# Residue replacements at the interface between a designed minibinder and a DUF35 domain-containing protein from Microbacterium

An arginine on a helix of the target gave this site its most distinctive feature: two glutamates and a leucine from the binder's first helix converged on it. The target was a DUF35 domain-containing protein from Microbacterium, and the binder was a minibinder of 67 residues.

Target sequence: MTLTALLPTLRASIPAPFDATAWPAGSAPTLDDVTVRAVSIVRYADLCGTPCVCTGPAVIPASGGVASGIHSTTVVVATVVDAEGRALRIDACVAELGAVWREARLLGRVSHAYDVEFAVVDAAGRAVGSVTLPDDVRGGDRIAFPCPGCHTVGEVR

Starting design: GKITFSKLTLELPDGTRFSVDSEEQARKFVELLAEELGLEIIDERREDNKIIYTLKKDDKEYEVIVQ

This is the structural model for those sequences.
């Protein structure tokens, strides 16, 4: 449970907690976005459509952000299809990617609703995990989440 | 099912890659990069299977590769 999950009004002031080791090197959160090497993931997804992927060097643990020469992390950006019955249906196929669901983030807007737990259902209809996101998440919203490894856009479509 | 890899990726100098679906989309993304980072696109050239964009700010240059 994060501070912004308990006090949603803080979302207008501070980004939700961000475990930099789960994201590609050079990633950072903003209030409504994630940047990878200073590139806005919201703007990338708007331009290229979802699902889409960004792969970069993984962060070496306990290094203060040093890029790995051998390991990768992939960010998947997906659109929410609907959130009926606390099943969060997304437009990406992600069952075998090892997604770090606790790091999943709502993009493109700041919600003031309280967080709730959703069961994540991927585009193939598979239950792939759970996320904590604001209870006002709905069809058309975008989310980003990191996955260990190098994954192609073909793997998620 | 069969997984078809996107034909193109846009690669930053450190090896960070973004999937793109066409050369037109890649060019628009290079323009977005230039705007976001305060860079100027100063060259575009083709080498074999690649498009190489050169972006510049002050006296520093960066190559972005699409292939």
């Amino acid at each position: 449970m994060t501070l912004t999950a308990l006090l949603p009004t803080l979302r207008a002031s501070i980004p939700a907690p961000f475990d930099a080791t789960a994201w590609p090197a050079g990633s950072a959160p903003t209030l409504d976005d994630v940047t990878v090497r200073a590139v806005s993931i919201v703007r990338y997804a708007d331009l290229c459509g979802t699902p889409c992927v960004c792969t970069g060097p993984a962060v070496i643990p306990a290094s203060g952000g040093v890029a790995s020469g051998i390991h990768s992390t992939t960010v998947v950006v997906a659109t929410v299809v609907d959130a009926e019955g606390r099943a969060l249906r997304i437009d990406a196929c992600v069952a075998e990617l090892g997604a770090v669901w606790r790091e999943a983030r709502l993009l493109g807007r700041v919600s003031h609703a309280y967080d709730v737990e959703f069961a994540v259902v991927d585009a193939a209809g598979r239950a792939v995990g759970s996320v904590t996101l604001p209870d006002d998440v709905r069809g058309g919203d975008r989310i980003a989440f990191p996955c260990p490894g190098c994954h192609t856009v073909g793997e998620v479509r | 099912g069969k997984i078809t890899f996107s034909k193109l990726t846009l690669e930053l100098p450190d090896g960070t890659r973004f999937s793109v679906d066409s050369e037109e989309q890649a060019r628009k993304f290079v323009e977005l990069l230039a705007e976001e980072l305060g860079l100027e696109i100063i060259d575009e050239r083709r080498e074999d299977n690649k498009i190489i964009y050169t972006l510049k700010k002050d006296d520093k240059e960066y190559e972005v590769i699409v292939q």

That arginine was R43 of the target. In the starting design, the binder's E35 and E36 formed salt bridges with it, and L32 lay against it. Nearby, F29 of helix 1 and F18 of strand 2 covered the target's V39 and Y44. Strand 2 also paired with the target's strand through backbone hydrogen bonds from R17 to T55 and from S19 to V53. At the edges, the binder's D14 and D21 formed salt bridges with the target's R37 and R157. Structures and binding effects alike were computed, not measured; they are plausible, but remain predictions.

## Helix 1 and strand 1 beside R43 and Y44

The first design carried E35L, on helix 1, where E35 had formed a salt bridge with the target's R43. By the model's reckoning, the E35L variant was about as good a binder as the starting design, which was therefore kept. L35 made no lasting contact with the target. The remaining salt bridge from the binder's E36 to R43 may have made the loss tolerable.

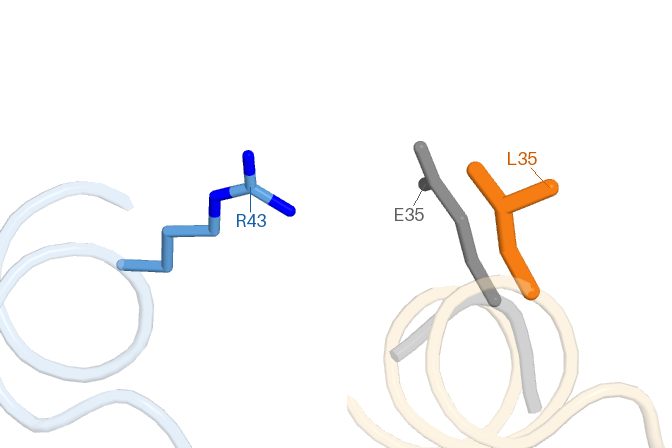
Close-up of E35L beside the target's R43, with the old side chain in gray, the new one in orange and the target's residue in blue. Here and below, any dashes link polar atoms that lie close in one sampled model; the description keeps to bonds found in a majority of the models.

The next replacement was F29L, in the middle of helix 1. F29 had spread its aromatic ring over the target's V39, Y44 and L47. What F29L did, basically, was boost predicted binding, and it was carried forward. The contacts do not explain this: L29 kept only Y44, and the neighbouring L33 lost its contact with V39. Perhaps the smaller side chain fitted with less crowding.

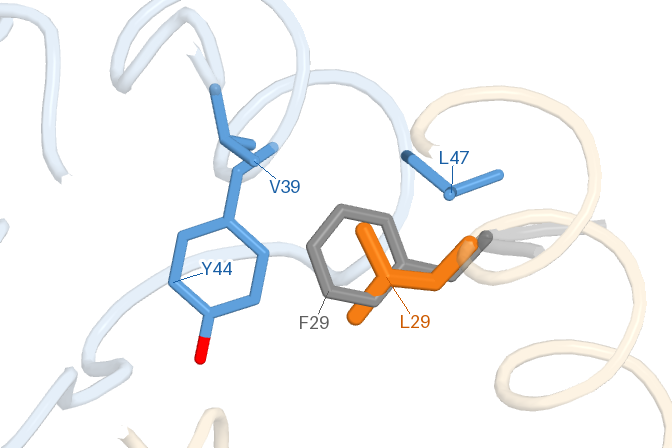
Close-up of F29L, with the target's V39, Y44 and L47.

T9I followed, on strand 1 of the binder, where T9 had no lasting contact with the target. Compared with the best design so far, T9I was predicted to preserve affinity for the target, and it was not carried forward. I9 also stayed clear of the target, so a change from a polar to a greasy side chain probably had little to act on.

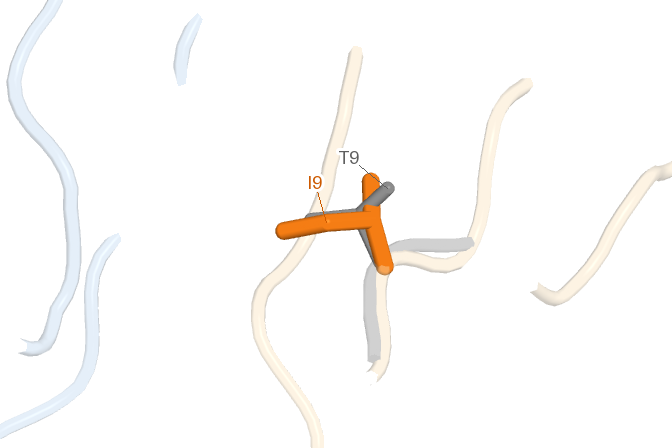
Close-up of T9I, with no target residue close enough to be drawn.

In L32Q, the replacement again fell on helix 1, where L32 lay against the target's R43. Probably, L32Q left the binder holding the target about as tightly, as far as the model could tell, and the best design so far stood. Q32 still touched R43, and its side chain formed a hydrogen bond with the backbone of S40, while L33 regained V39. The polar gain may have offset the loss of a hydrophobic side chain.

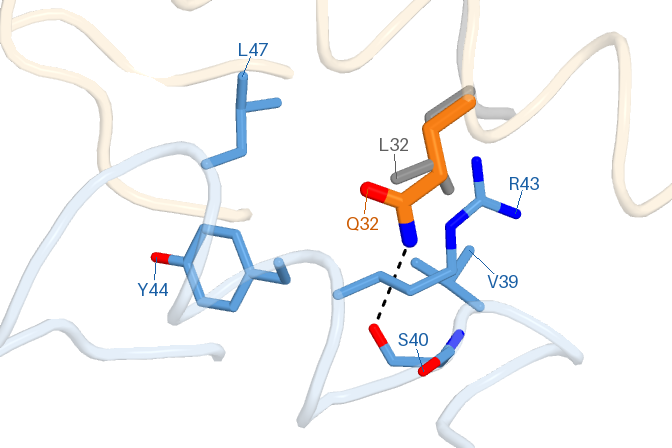
Close-up of L32Q, with the target's V39, S40, R43, Y44 and L47.

## The end of helix 1 and the paired strand

L37R changed the last part of helix 1, where the binder's L37 had rested on the target's A38. The interaction made by the L37R variant gained strength over the best design so far, in the model's prediction, and the replacement was carried forward. The new arginine, the binder's R37, lay against A38 and the target's own R37, and its side chain formed a hydrogen bond with the latter's backbone. That bond, which leucine could not make, probably helped, despite the like charges nearby.

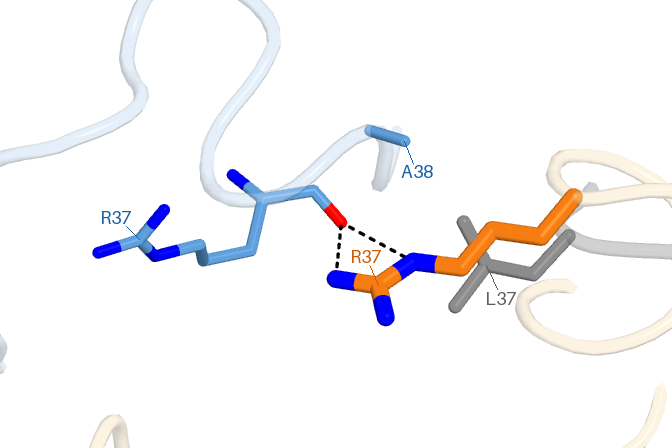
Close-up of L37R, with the target's R37 and A38.

R17K came next, on strand 2, where the binder's R17 was joined to the target's T55 by backbone hydrogen bonding. By the model's reckoning, the R17K variant was about as good a binder as the best design so far, which was retained. K17 kept the backbone pairing. Since the side chain had no listed role and the positive charge was conserved, little change was to be expected.

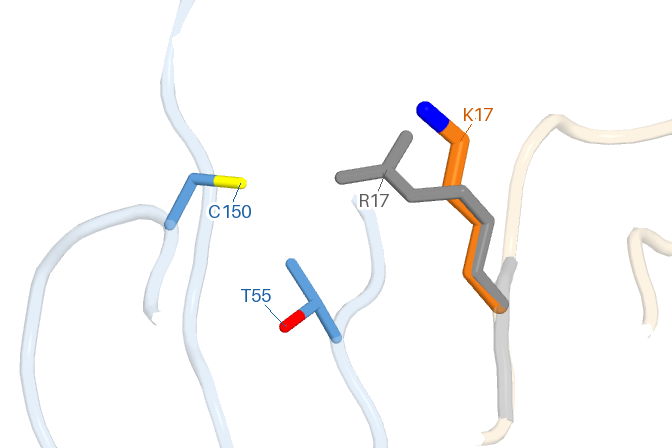
Close-up of R17K, with the target's T55 and C150.

## The middle of helix 1 from V39 to L47

L29F returned phenylalanine to position 29, now with the binder's R37 in place; L29 had been touching Y44. What L29F did, basically, was reduce predicted binding, so leucine stayed. F29 again reached V39, Y44 and L47, but the binder's T16 lost its contact with the target's R37. The wider contact did not translate into a better prediction; as before, the bulk of the ring may have been the cost.

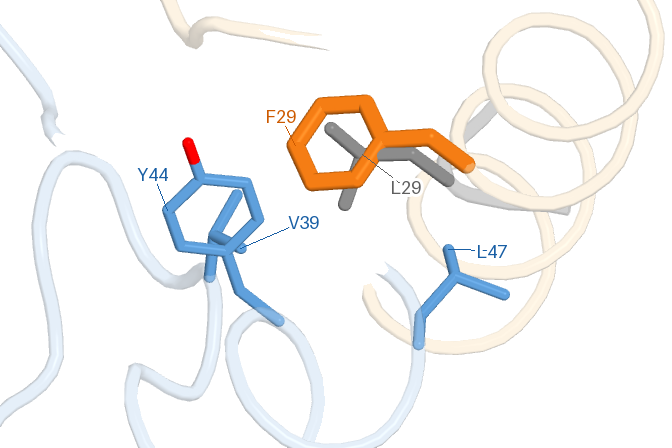
Close-up of L29F, with the target's V39, Y44 and L47.

Two replacements were then made together on helix 1: L33V, where L33 touched the target's V39, and E36Q, where E36 formed a salt bridge with R43. Compared with the best design so far, the pair was predicted to enhance affinity for the target, and both were carried forward. V33 only grazed V39. Q36 gave up the salt bridge but covered V39 and S40, and its side chain formed a hydrogen bond with the backbone of S40. This bond may have contributed, though the two effects cannot be separated.

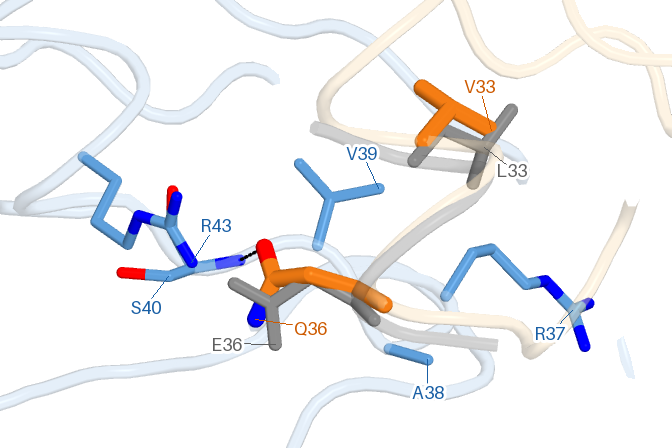
Close-up of L33V and E36Q, with the target's R37, A38, V39, S40 and R43.

E35D shortened the acidic side chain that formed a salt bridge with the target's R43. Probably, E35D left the binder holding the target about as tightly, on the model's estimate, and E35 was kept. D35 preserved the salt bridge, in line with its unchanged charge.

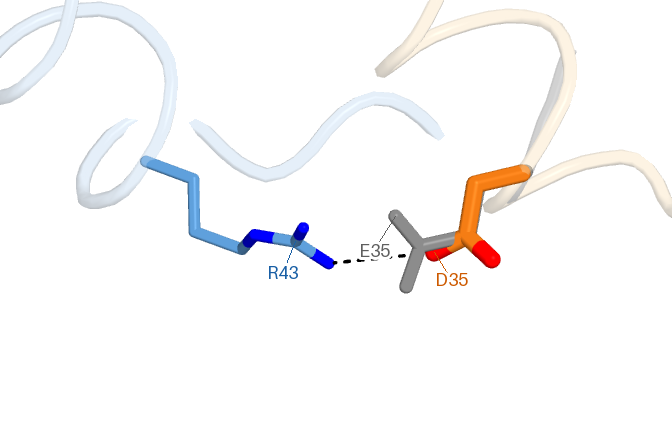
Close-up of E35D, with the target's R43.

R17K was then repeated on the improved background, with R17 still paired to T55 through the backbone. The interaction made by the R17K variant kept roughly the predicted strength of the best design so far, and arginine remained. K17 held the same backbone pairing, which again suggests that either positively charged side chain serves here.

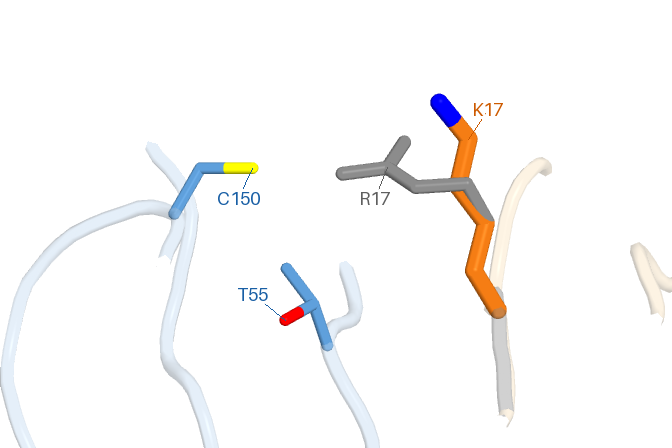
Close-up of R17K on the later background, with the target's T55 and C150.

In L32F, an aromatic ring replaced the leucine that touched the target's R43 and L47. By the model's reckoning, the L32F variant was a far weaker binder than the best design so far, and it was dropped. F32 added S40 to its contacts, but other parts of the binder let go: L12 lost the target's R37, E35 lost its salt bridge with R43, and Q36 lost V39. The larger ring probably disturbed its surroundings.

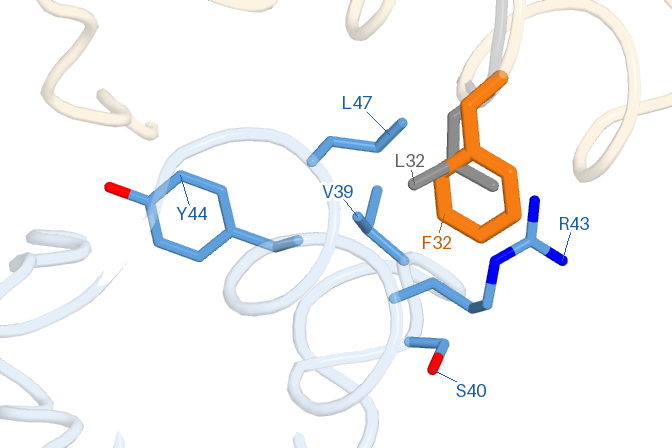
Close-up of L32F, with the target's V39, S40, R43, Y44 and L47.

## The start of helix 1 and the loop near R37

Q25E placed a negative charge at the start of helix 1, where Q25 had rested on the target's C48. What Q25E did, basically, was reduce predicted binding by a large margin, and Q25 was kept. The binder was modelled in a different pose, with E25 in a salt bridge with R43. Attraction between these opposite charges may have favoured the shift.

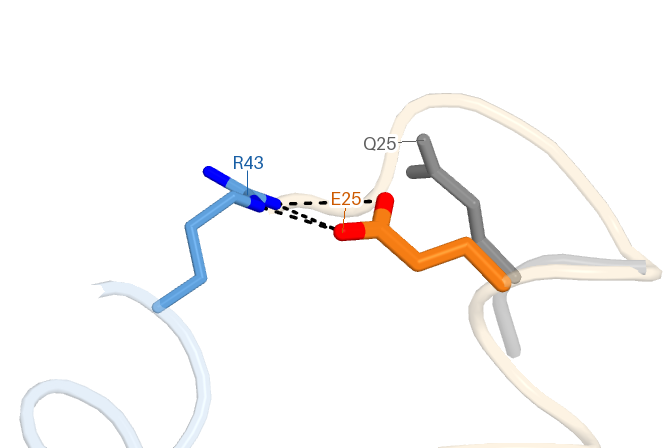
Close-up of Q25E with the target's R43, the old binder laid onto the new pose.

The following design combined L12K, on strand 1, with Q25Y, on helix 1; L12 had touched the target's R37 and Q25 had touched C48. Compared with the best design so far, the pair was predicted to reduce affinity for the target severely, and neither was carried forward. The model could not place this variant reliably, so no new contacts can be read from it. Lysine near R37 would bring like charges together, but the share of each replacement is unknown.

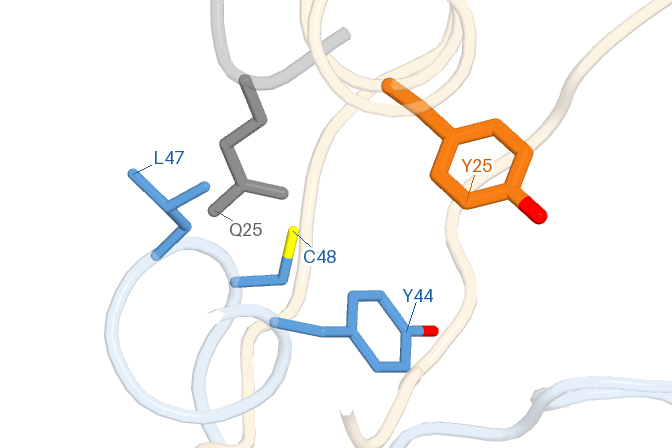
Close-up of Q25Y with the target's Y44, L47 and C48, the variant laid onto the earlier design's pose.

D14A removed the acidic side chain of a binder loop that touched the target's R37 and formed a salt bridge with it. Probably, D14A left the binder holding the target less tightly, according to the prediction, and D14 was kept. A14 made only slight contact with R37 and P57; L12 also lost R37, and T16 lost G56. Loss of the charge pairing is a likely reason.

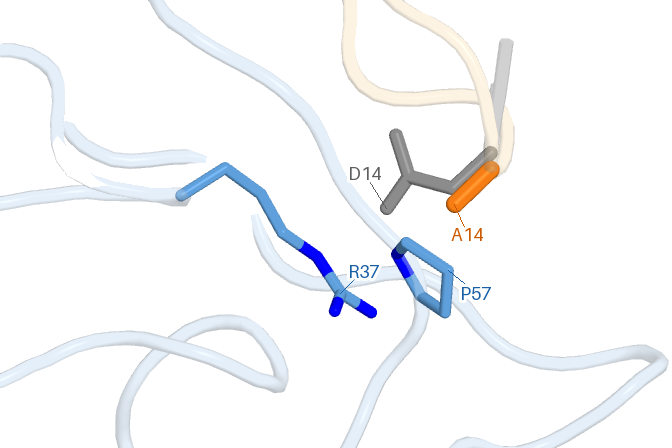
Close-up of D14A, with the target's R37 and P57.

## The outer edge at R157 and a return to R43

D21N and K28A were made together. D21, in a loop, had formed a salt bridge with the target's R157, and K28, on helix 1, had lain against L47. The interaction made by this variant kept about the predicted strength of the best design so far, which remained unchanged. N21 formed side-chain hydrogen bonds with R157 and the backbone of C48, and A28 still touched L47. These retained contacts may account for the result.

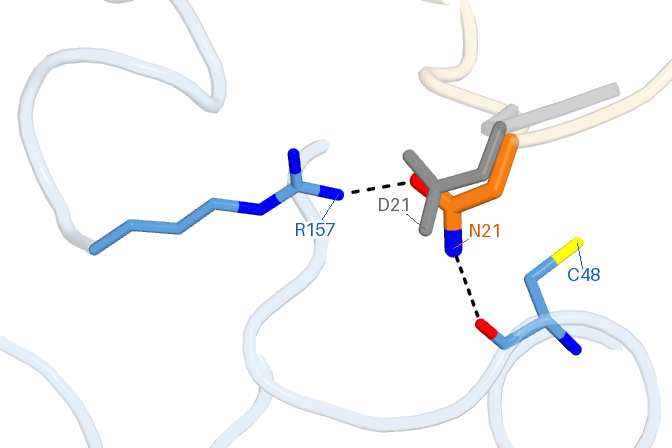
Close-up of D21N, with the target's C48 and R157.

E35L was finally repeated, now with Q36 beside it, so that E35 supplied helix 1's salt bridge to the target's R43. By the model's reckoning, the E35L variant was about as good a binder as the best design so far, and E35 stayed. L35 merely brushed R43. The charge pairing at this position therefore seemed dispensable, even without E36.

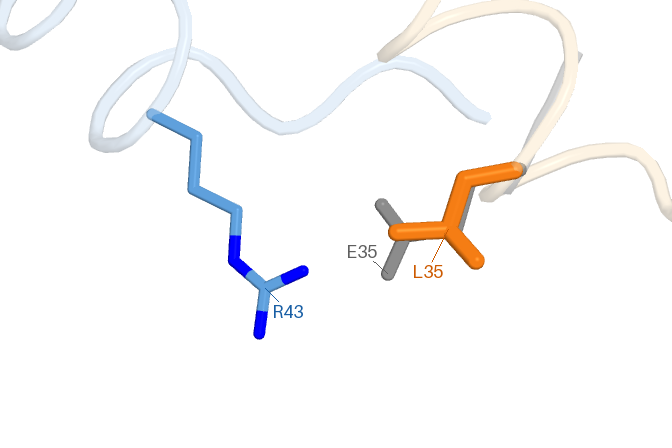
Close-up of E35L on the later background, with the target's R43.

## The final complex

The overall best design carried F29L, L33V, E36Q and L37R, and was predicted to bind far better than the starting design.

Final design: GKITFSKLTLELPDGTRFSVDSEEQARKLVELVAEQRGLEIIDERREDNKIIYTLKKDDKEYEVIVQ

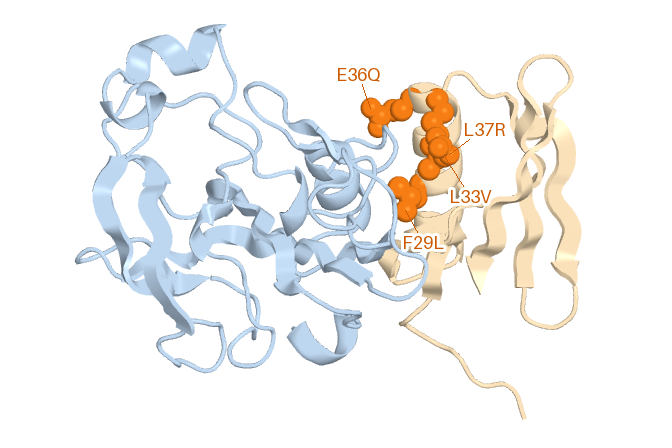
The whole final complex, with the target in pale blue, the binder in pale orange and the side chains that differ from the start as orange spheres.

## What this target wants from a binder

The predictions favored a helix that met the target's V39 to L47 without excess bulk. At position 29, leucine was preferred to phenylalanine on both backgrounds. At position 32, leucine or glutamine served, whereas phenylalanine was strongly disfavored. Near the end of the helix, side chains able to hydrogen-bond to the target's backbone looked useful: arginine at position 37 and, less certainly, glutamine at 36, which was tested only together with valine at 33.

Charge mattered unevenly. An acid at position 14, facing the target's R37, was worth keeping, whereas position 35 tolerated glutamate, aspartate or leucine opposite R43. Glutamine at position 25 was preferred to glutamate; tyrosine there remains unresolved, because it was tested only with lysine at position 12. Arginine and lysine were interchangeable at position 17, where the backbone pairing persisted. Asparagine at 21 and alanine at 28 were tolerated as a pair. F18 and S19 held central contacts throughout the final interface, but were never varied, so their importance is only inferred.